Editing a nanobody against a superoxide dismutase

Our target is a superoxide dismutase from Halanaerobiaceae, possibly just one domain of it: MAVEPKIFNFDDVKGISENQLNQHYQLYLGYINSLENIMTTLSTEEQTNYEYRGLKEGETYSLDGIVLHELYFANLGQTNVNPARELIWLINRDFGNYRNWLNDFMRTARVARGWAVLAYDYRDESLHNIMQNAHNVGVVWHAWPLLVLDVYEHAYMIDFGINKERYLGVFKQNIDWSIVNKRFYSLSPINL

And here is the nanobody we start from: QVKLQESGGGLVQPGESLTLSCAVSVRTIDFPSMGWYRQAPGKQREMVASIINGWLPLYLDSVKGRFTVSRDNTKNTVKLQMNSLKPEDTAIYYCNALGVRGNKEYDYWGQGTQVTVSS

Folding the sequences together gives this model.
């Protein structure tokens, strides 16, 4: 299975350097290469159960690494687009107001080792801020991602060093709501 | 040129029902959201009900359980079934559709239809 890398335009991203973004993009390409190597190994070689377990763990780590980075890169950018009116309605319902949601999202990001994700959970029909401590740890299978924030150190170390808080502040100014709104309006029934 | 046409408003007694209907004049634009807003004299316009992508309804708390929004995806028609009407439901009701072109969202509004529930 060949996975084609997605191409992203970072011209609208402010406060994160081209060097940080380009090196982060190279790491994303690395997950694609890793997944392809794993799938090739699984299809062409025999494994012990120990080796098979390692390959299967690497498979989801790489696959979720690809998907989460694509979502993150896509929702970066300073645009003149506001959150959708109906998304704000749900944020108000589920968190009280926008400020409460944002504070909870940033707290989730502050304590996470990998990702913070605003998602719609089809099971309880509500919004959640989800913490993931790795690409393949903390995934909620009935949740549709709307806003994705990478808080692995590789996302900010070049520009921000150990100052995760400054990175989080810059991210708040770089939420591309046109992408988040598109994901929200793409919600549809799941028939499992 | 997008036009929204509301129908179904009128004068009713408390406890009665009305069905509002709204059709969108074009078939070539996707509308990920359609719904109903209302404005009473001297008040701000408020969302009454919205239906996202044809299936996820959102409701104002004061109408939940009494009003039902639905959409016919093949005809771009949205309806609002209003049951157990109360005098506080008296307002001009506006059809709303959200259209998306590229990365931009555009709101389209009907002219409004009066709903009056006598006190």
């Amino acid at each position: 299975m060949a996975v084609e890398p997605k191409i992203f335009n970072f011209d609208d991203v402010k406060g994160i350097s081209e060097n940080q973004l380009n090196q982060h993009y190279q790491l994303y390409l690395g997950y694609i290469n890793s997944l392809e190597n794993i799938m090739t190994t699984l299809s062409t070689e025999e494994q012990t159960n120990y080796e098979y377990r390692g390959l299967k763990e690497g498979e989801t780590y790489s696959l979720d690494g690809i998907v989460l980075h694509e979502l993150y890169f896509a929702n970066l950018g300073q645009t003149n687009v506001n959150p959708a009116r109906e998304l704000i309605w749900l944020i108000n319902r589920d968190f009280g107001n926008y400020r409460n949601w944002l504070n909870d999202f940033m707290r989730t990001a502050r304590v996470a080792r990998g990702w913070a994700v605003l998602a719609y959970d089809y099971r309880d029909e509500s919004l959640h801020n989800i913490m993931q401590n790795a690409h393949n740890v903390g995934v909620v299978w009935h949740a549709w991602p709307l806003l994705v924030l990478d808080v692995y150190e590789h996302a900010y170390m070049i520009d921000f060093g150990i100052n995760k808080e400054r990175y989080l502040g810059v991210f708040k100014q770089n939420i591309d709501w046109s992408i988040v709104n598109k994901r929200f309006y793409s919600l549809s029934p799941i028939n499992l | 040129q997008v036009k929204l046409q509301e129908s179904g408003g009128g004068l009713v007694q408390p406890g009665e029902s009305l069905t509002l209907s709204c059709a969108v004049s074009v078939r070539t634009i996707d509308f990920p959201s359609m719904g109903w807003y209302r404005q009473a004299p001297g008040k701000q316009r408020e969302m009454v009900a919205s239906i996202i992508n044809g299936w996820l309804p959102l409701y104002l708390d004061s109408v939940k359980g009494r009003f039902t929004v639905s959409r016919d995806n093949t005809k771009n028609t949205v309806k609002l079934q209003m049951n157990s009407l109360k005098p506080e439901d008296t307002a001009i009701y506006y059809c709303n559709a959200l259209g998306v072109r590229g990365n931009k969202e555009y709101d389209y509004w009907g002219q409004g239809t009066q709903v009056t529930v006598s006190s």

Positions are counted straight along each chain, so the nanobody's numbers follow no antibody convention. Every structure and binding effect you will hear about is a computed estimate, which only experiments could confirm.

The site is mostly helical. On the target, R85, E86, W89 and L90 form one stretch, and N181, F184 and Y185 belong to another. Beside them lie the loop from L187 to P189, and Y120 and Y122. The nanobody meets this surface with all three CDR loops and part of its framework. In each round, we edit the best version so far, which I'll call the working design, and compare the result with it.

Round 1. We begin in CDR3 with E105->I. The glutamate makes a hydrogen bond to the target's N181. The predicted effect on binding is favorable, so the edit enters the working design. Isoleucine packs against both N181 and the target's Y185, and the nanobody's N53 gains a hydrogen bond to the Y185 backbone. Covering an aromatic ring with a nonpolar side chain is probably worth more here than the polar contact it replaces.

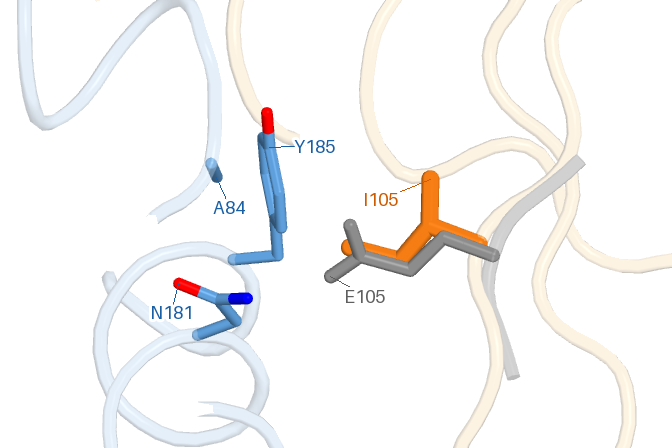
E105->I beside A84, N181 and Y185, with the old side chain in gray, the new one in orange and target residues in blue. These views use one predicted model apiece and draw its polar contacts as dashes; a bond that most other predictions lack is treated as absent in the text.

Round 2. Next comes L98->F, also in CDR3, where leucine rests against the target's Y185. The predicted outcome is a loss of affinity, and leucine stays. Phenylalanine still reaches Y185, but the nanobody's I105 comes away from N181 and Y185, and N53 loses its new hydrogen bond. The larger ring seems to hold its place at its neighbors' expense.

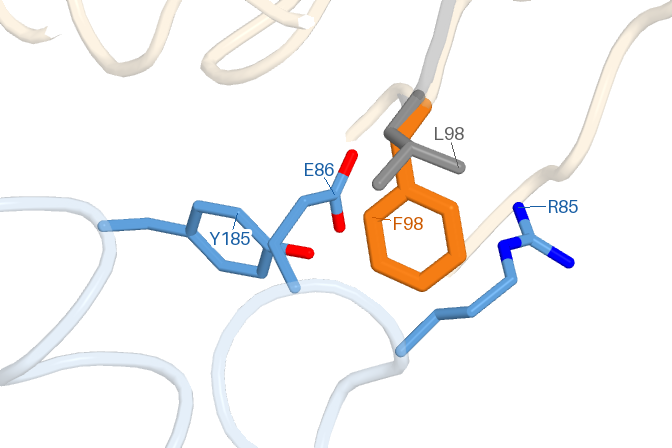
L98->F with the target's R85, E86 and Y185.

Round 3. Now a pair in CDR2, S50->N/I52->W. The serine hydrogen-bonds to the target's E86, while the isoleucine lies against E86, F184 and Y185. According to the structural model, the pair sharply decreases binding, and we keep neither edit. The nanobody can no longer be placed reliably, so there are no new contacts to read. Both replacements are larger, which suggests crowding, but we cannot apportion the blame.

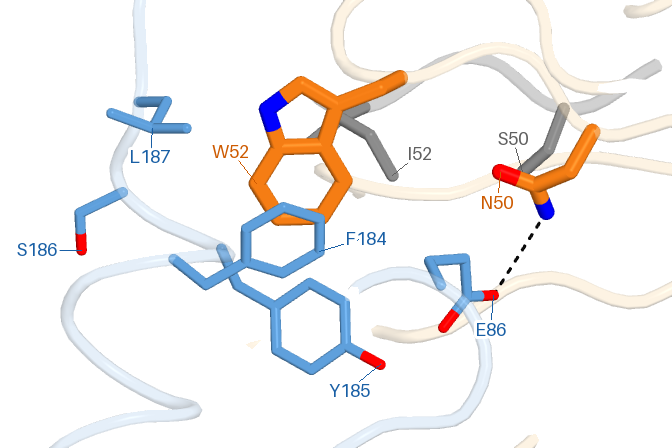
S50->N/I52->W with the target's E86 and residues F184 through L187.

Round 4. In CDR1 we try S33->R. This serine also hydrogen-bonds to the target's E86, and it touches Y185. Introducing arginine is expected to lower binding greatly, so the working design is unchanged. Again, no trustworthy arrangement of the complex emerges. You might have hoped for a salt bridge to E86, but arginine is probably too long to stand in for a short hydroxyl, and the target's positive R85 is close by.

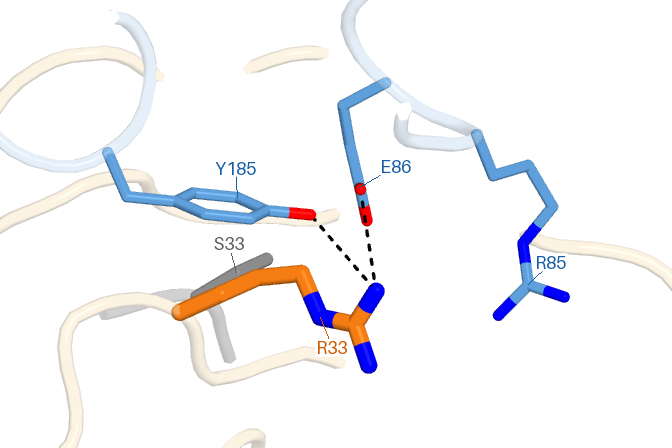
S33->R with the target's R85, E86 and Y185.

Round 5. K104->E reverses a charge in CDR3, at a lysine with no lasting contact to the target. With this variant, the modelled interaction is essentially unaffected, and we stay with lysine. Glutamate finds no steady partner either. Presumably this side chain faces solvent, where its charge matters little.

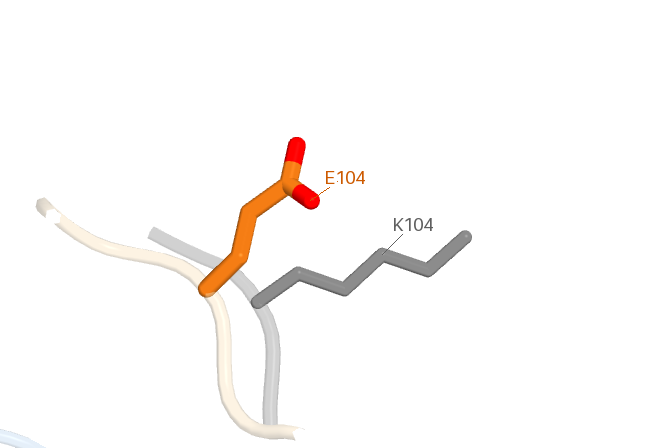
K104->E, with no target residue near enough to be drawn.

Round 6. We return to position 105 with I105->D, replacing the isoleucine that sits against the target's N181 and Y185. For binding, the prediction is strongly unfavorable, and isoleucine remains. The model cannot settle on a placement for the nanobody. Charge alone is an incomplete explanation, since we started with glutamate here. Aspartate may be too short to make glutamate's hydrogen bond, while also lacking isoleucine's nonpolar surface.

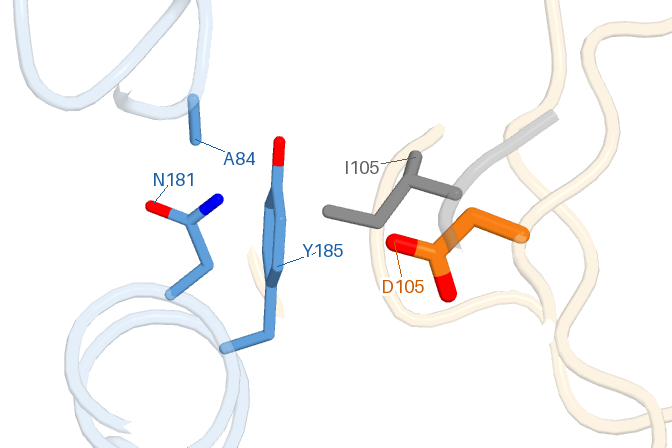
I105->D with the target's A84, N181 and Y185.

Round 7. Our edit is P32->S in CDR1, where proline leans on the target's Y185. The predicted outcome is a gain of affinity, and serine joins the working design. It still touches Y185, and elsewhere the nanobody's V100 meets Y185 and W109 meets the target's R85. In exchange, S33 and N53 lose their contacts with Y185, and L58 leaves E86. With such a mixed trade, the contacts give no clear explanation. Perhaps removing proline's backbone constraint lets the nanobody settle more comfortably.

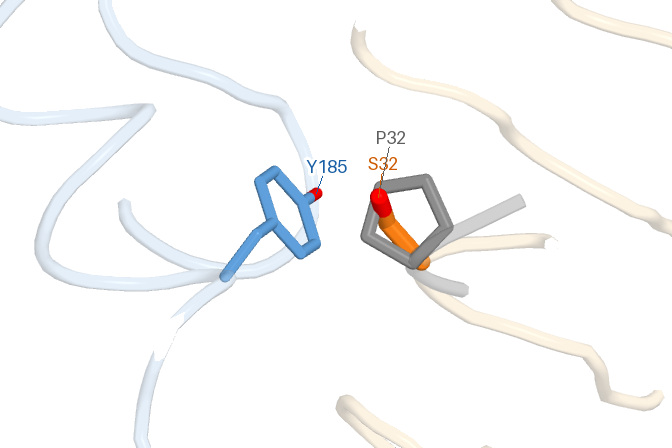
P32->S beside the target's Y185.

Round 8. Take L56->V in CDR2, where leucine contacts the target's Y120. The structural model leaves binding about where it was, so we keep leucine. Valine touches Y120, L187 and S188, and the nanobody's N53 picks up the target's S186. Meanwhile, the neighboring W55 lets go of Y122 and L187. The gains and losses appear to cancel.

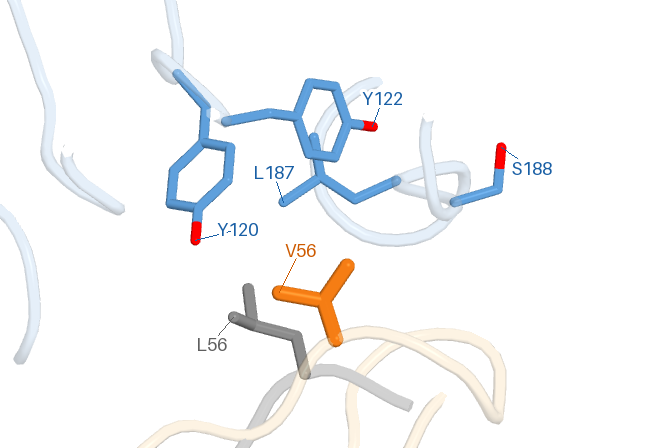
L56->V with the target's Y120, Y122, L187 and S188.

Round 9. Here is S33->L, at the CDR1 serine that hydrogen-bonds to the target's E86. Introducing leucine is predicted to lower binding, and serine stays. Leucine packs against E86 and Y185 but cannot donate a hydrogen bond. The nanobody's S50 loses its own bond to E86, and I52 loses touch with that residue, although Y37 gains a bond to it. A greasy side chain is likely a poor neighbor for this carboxylate.

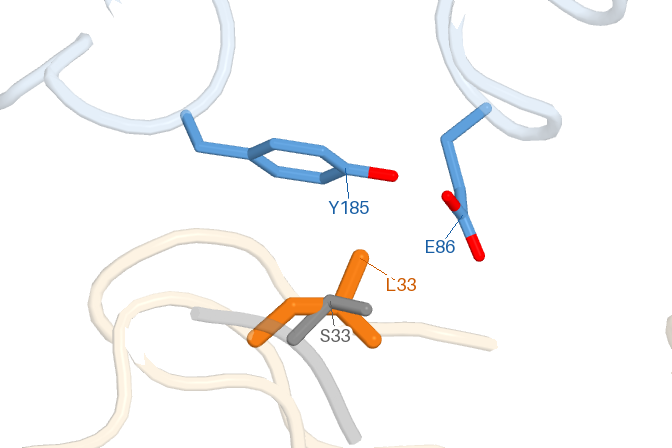
S33->L with the target's E86 and Y185.

Round 10. D107->Y changes the CDR3 aspartate that forms a salt bridge with the target's R85. In this variant, the computed interaction is disfavored, so we retain aspartate. Tyrosine lies against R85 and hydrogen-bonds to its backbone, but the salt bridge is gone, along with the hydrogen bonds to R85 from the nanobody's Y37 and N96. The negative charge probably holds the arginine where those other partners can reach it.

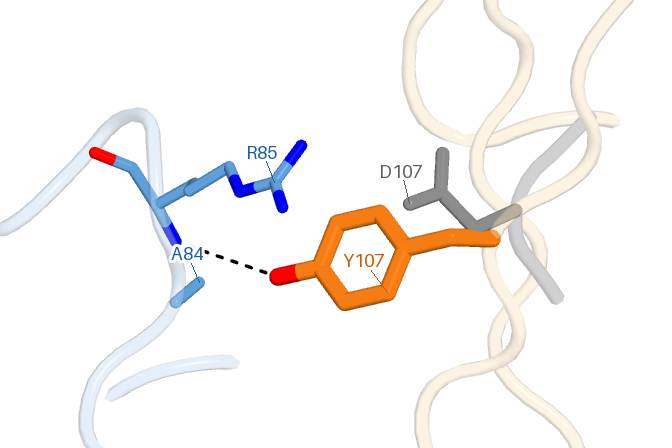
D107->Y with the target's A84 and R85.

Round 11. This round combines W55->F/L98->I. In CDR2, the tryptophan packs against the target's Y122, L187, S188 and P189, and hydrogen-bonds to the L187 backbone. In CDR3, the leucine touches Y185. The pair is predicted to be favorable for binding, and both edits go into the working design. Phenylalanine keeps the packing without the hydrogen bond, and isoleucine touches E86 as well as Y185. The nanobody's N53 and I105 also regain contact with Y185. The fit around that tyrosine may be snugger, but neither edit is tested alone, so neither can take the credit.

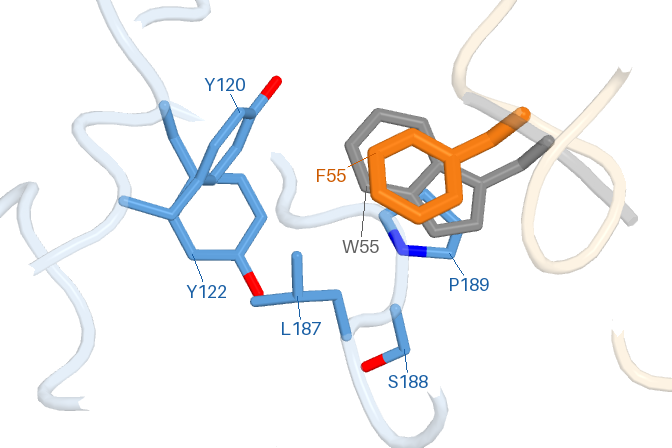
W55->F with the target's Y120, Y122, L187, S188 and P189.

Round 12. S33->A removes just the hydroxyl that bonds to the target's E86. The predicted outcome is a large loss of affinity, and we keep serine. Alanine touches Y185. As with leucine, the nanobody's S50 loses its bond to E86 while Y37 gains one, and this time I52 leaves Y185 and I98 leaves E86. Since a smaller side chain suffers as well as the larger ones, bulk cannot be the whole story. The hydroxyl itself seems to matter.

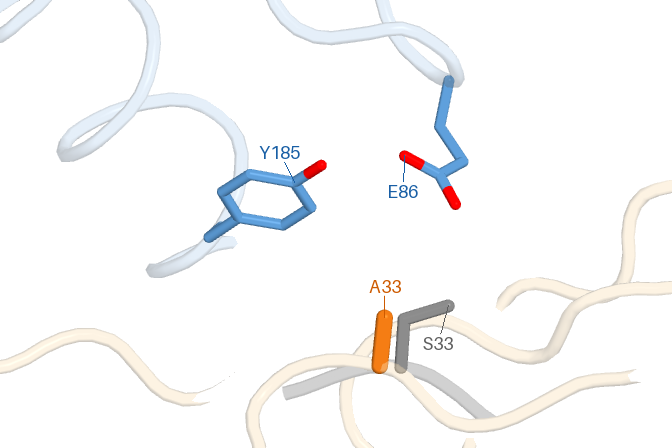
S33->A with the target's E86 and Y185.

Round 13. We move to S50->H, changing the CDR2 serine that hydrogen-bonds to the target's E86. According to the model, binding decreases, and the edit is dropped. Histidine touches E86 without bonding to it. The nanobody's S33 loses its bond too, and a new one from Y37 apparently fails to compensate. The two serines seem to work as a pair, with little room for a ring.

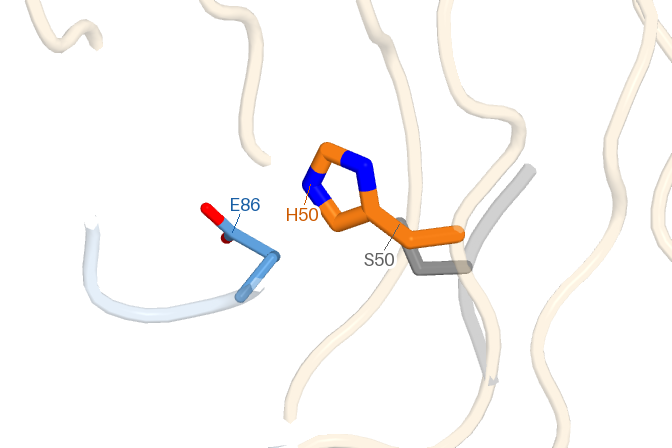
S50->H beside the target's E86.

Round 14. Consider L56->R, at the CDR2 leucine resting on the target's Y120. Introducing arginine is expected to lower binding, so leucine remains. Arginine does form a salt bridge, with the target's E125, and the nanobody's N103 gains a hydrogen bond to K182. But N53 loses its bonds to the backbone of Y185 and L187, and F55 trades Y122 for Y120. Reaching E125 probably draws CDR2 out of its seat.

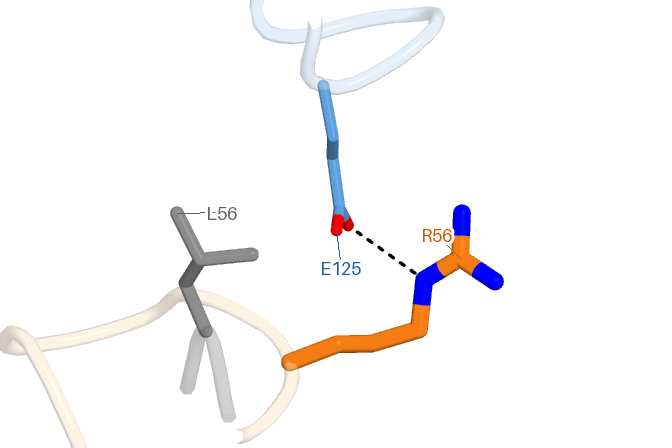
L56->R with the target's E125, the old nanobody laid onto the new pose.

Round 15. N103->I alters a CDR3 asparagine that only grazes the target's S178, I179 and K182. With this variant, the predicted interaction is roughly unaffected, and asparagine stays. Isoleucine packs against S178, while the nanobody's I105 loses contact with A84. At the rim of the site, extra nonpolar surface seems to buy little.

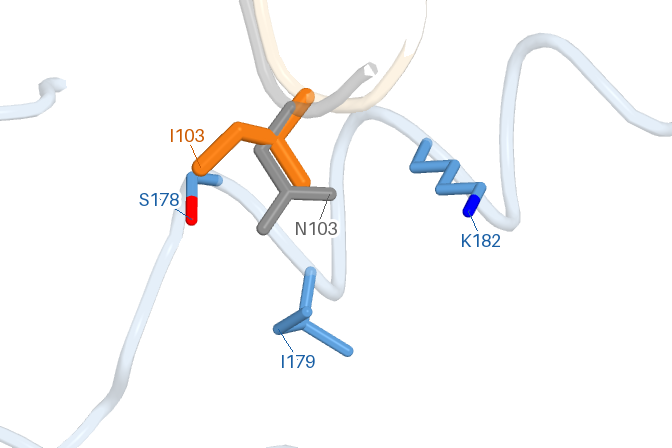
N103->I with the target's S178, I179 and K182.

The best design overall is therefore the one from round 11, carrying P32->S/W55->F/L98->I/E105->I. It is predicted to bind far better than the starting nanobody, though the model is only moderately sure of the interface.

Here is its sequence: QVKLQESGGGLVQPGESLTLSCAVSVRTIDFSSMGWYRQAPGKQREMVASIINGFLPLYLDSVKGRFTVSRDNTKNTVKLQMNSLKPEDTAIYYCNAIGVRGNKIYDYWGQGTQVTVSS

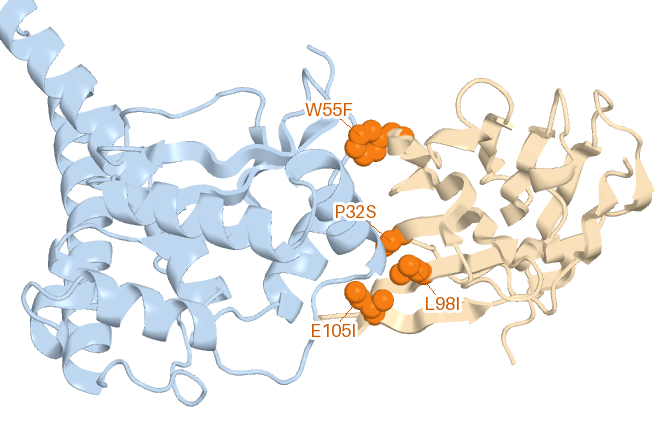
The final complex, with the target in pale blue, the nanobody in pale orange and the side chains that differ from the start as orange spheres.

So what does this target want? At its charged residues, the predictions favor precise polar partners. The target's E86 wants the small hydroxyls of the nanobody's S33 and S50. Its R85 wants the negative charge of D107, supported by hydrogen bonds from Y37 and N96.

Around the target's Y185, they favor medium-sized nonpolar side chains, such as the nanobody's I52, I98, V100 and I105, with serine preferred to proline at 32. In CDR2, the best design has N53 bonding to the target's backbone, an aromatic ring at 55 against Y122 and the L187 to P189 loop, and leucine at 56 against Y120, where valine does about as well.

The predictions argue against replacing either serine at E86, enlarging 50 and 52 together, or putting phenylalanine at 98, aspartate at 105 or tyrosine at 107. The edits tried at 103 and 104 make little difference. And be wary of a new salt bridge, like the one from arginine at 56, when it costs contacts the nanobody already has.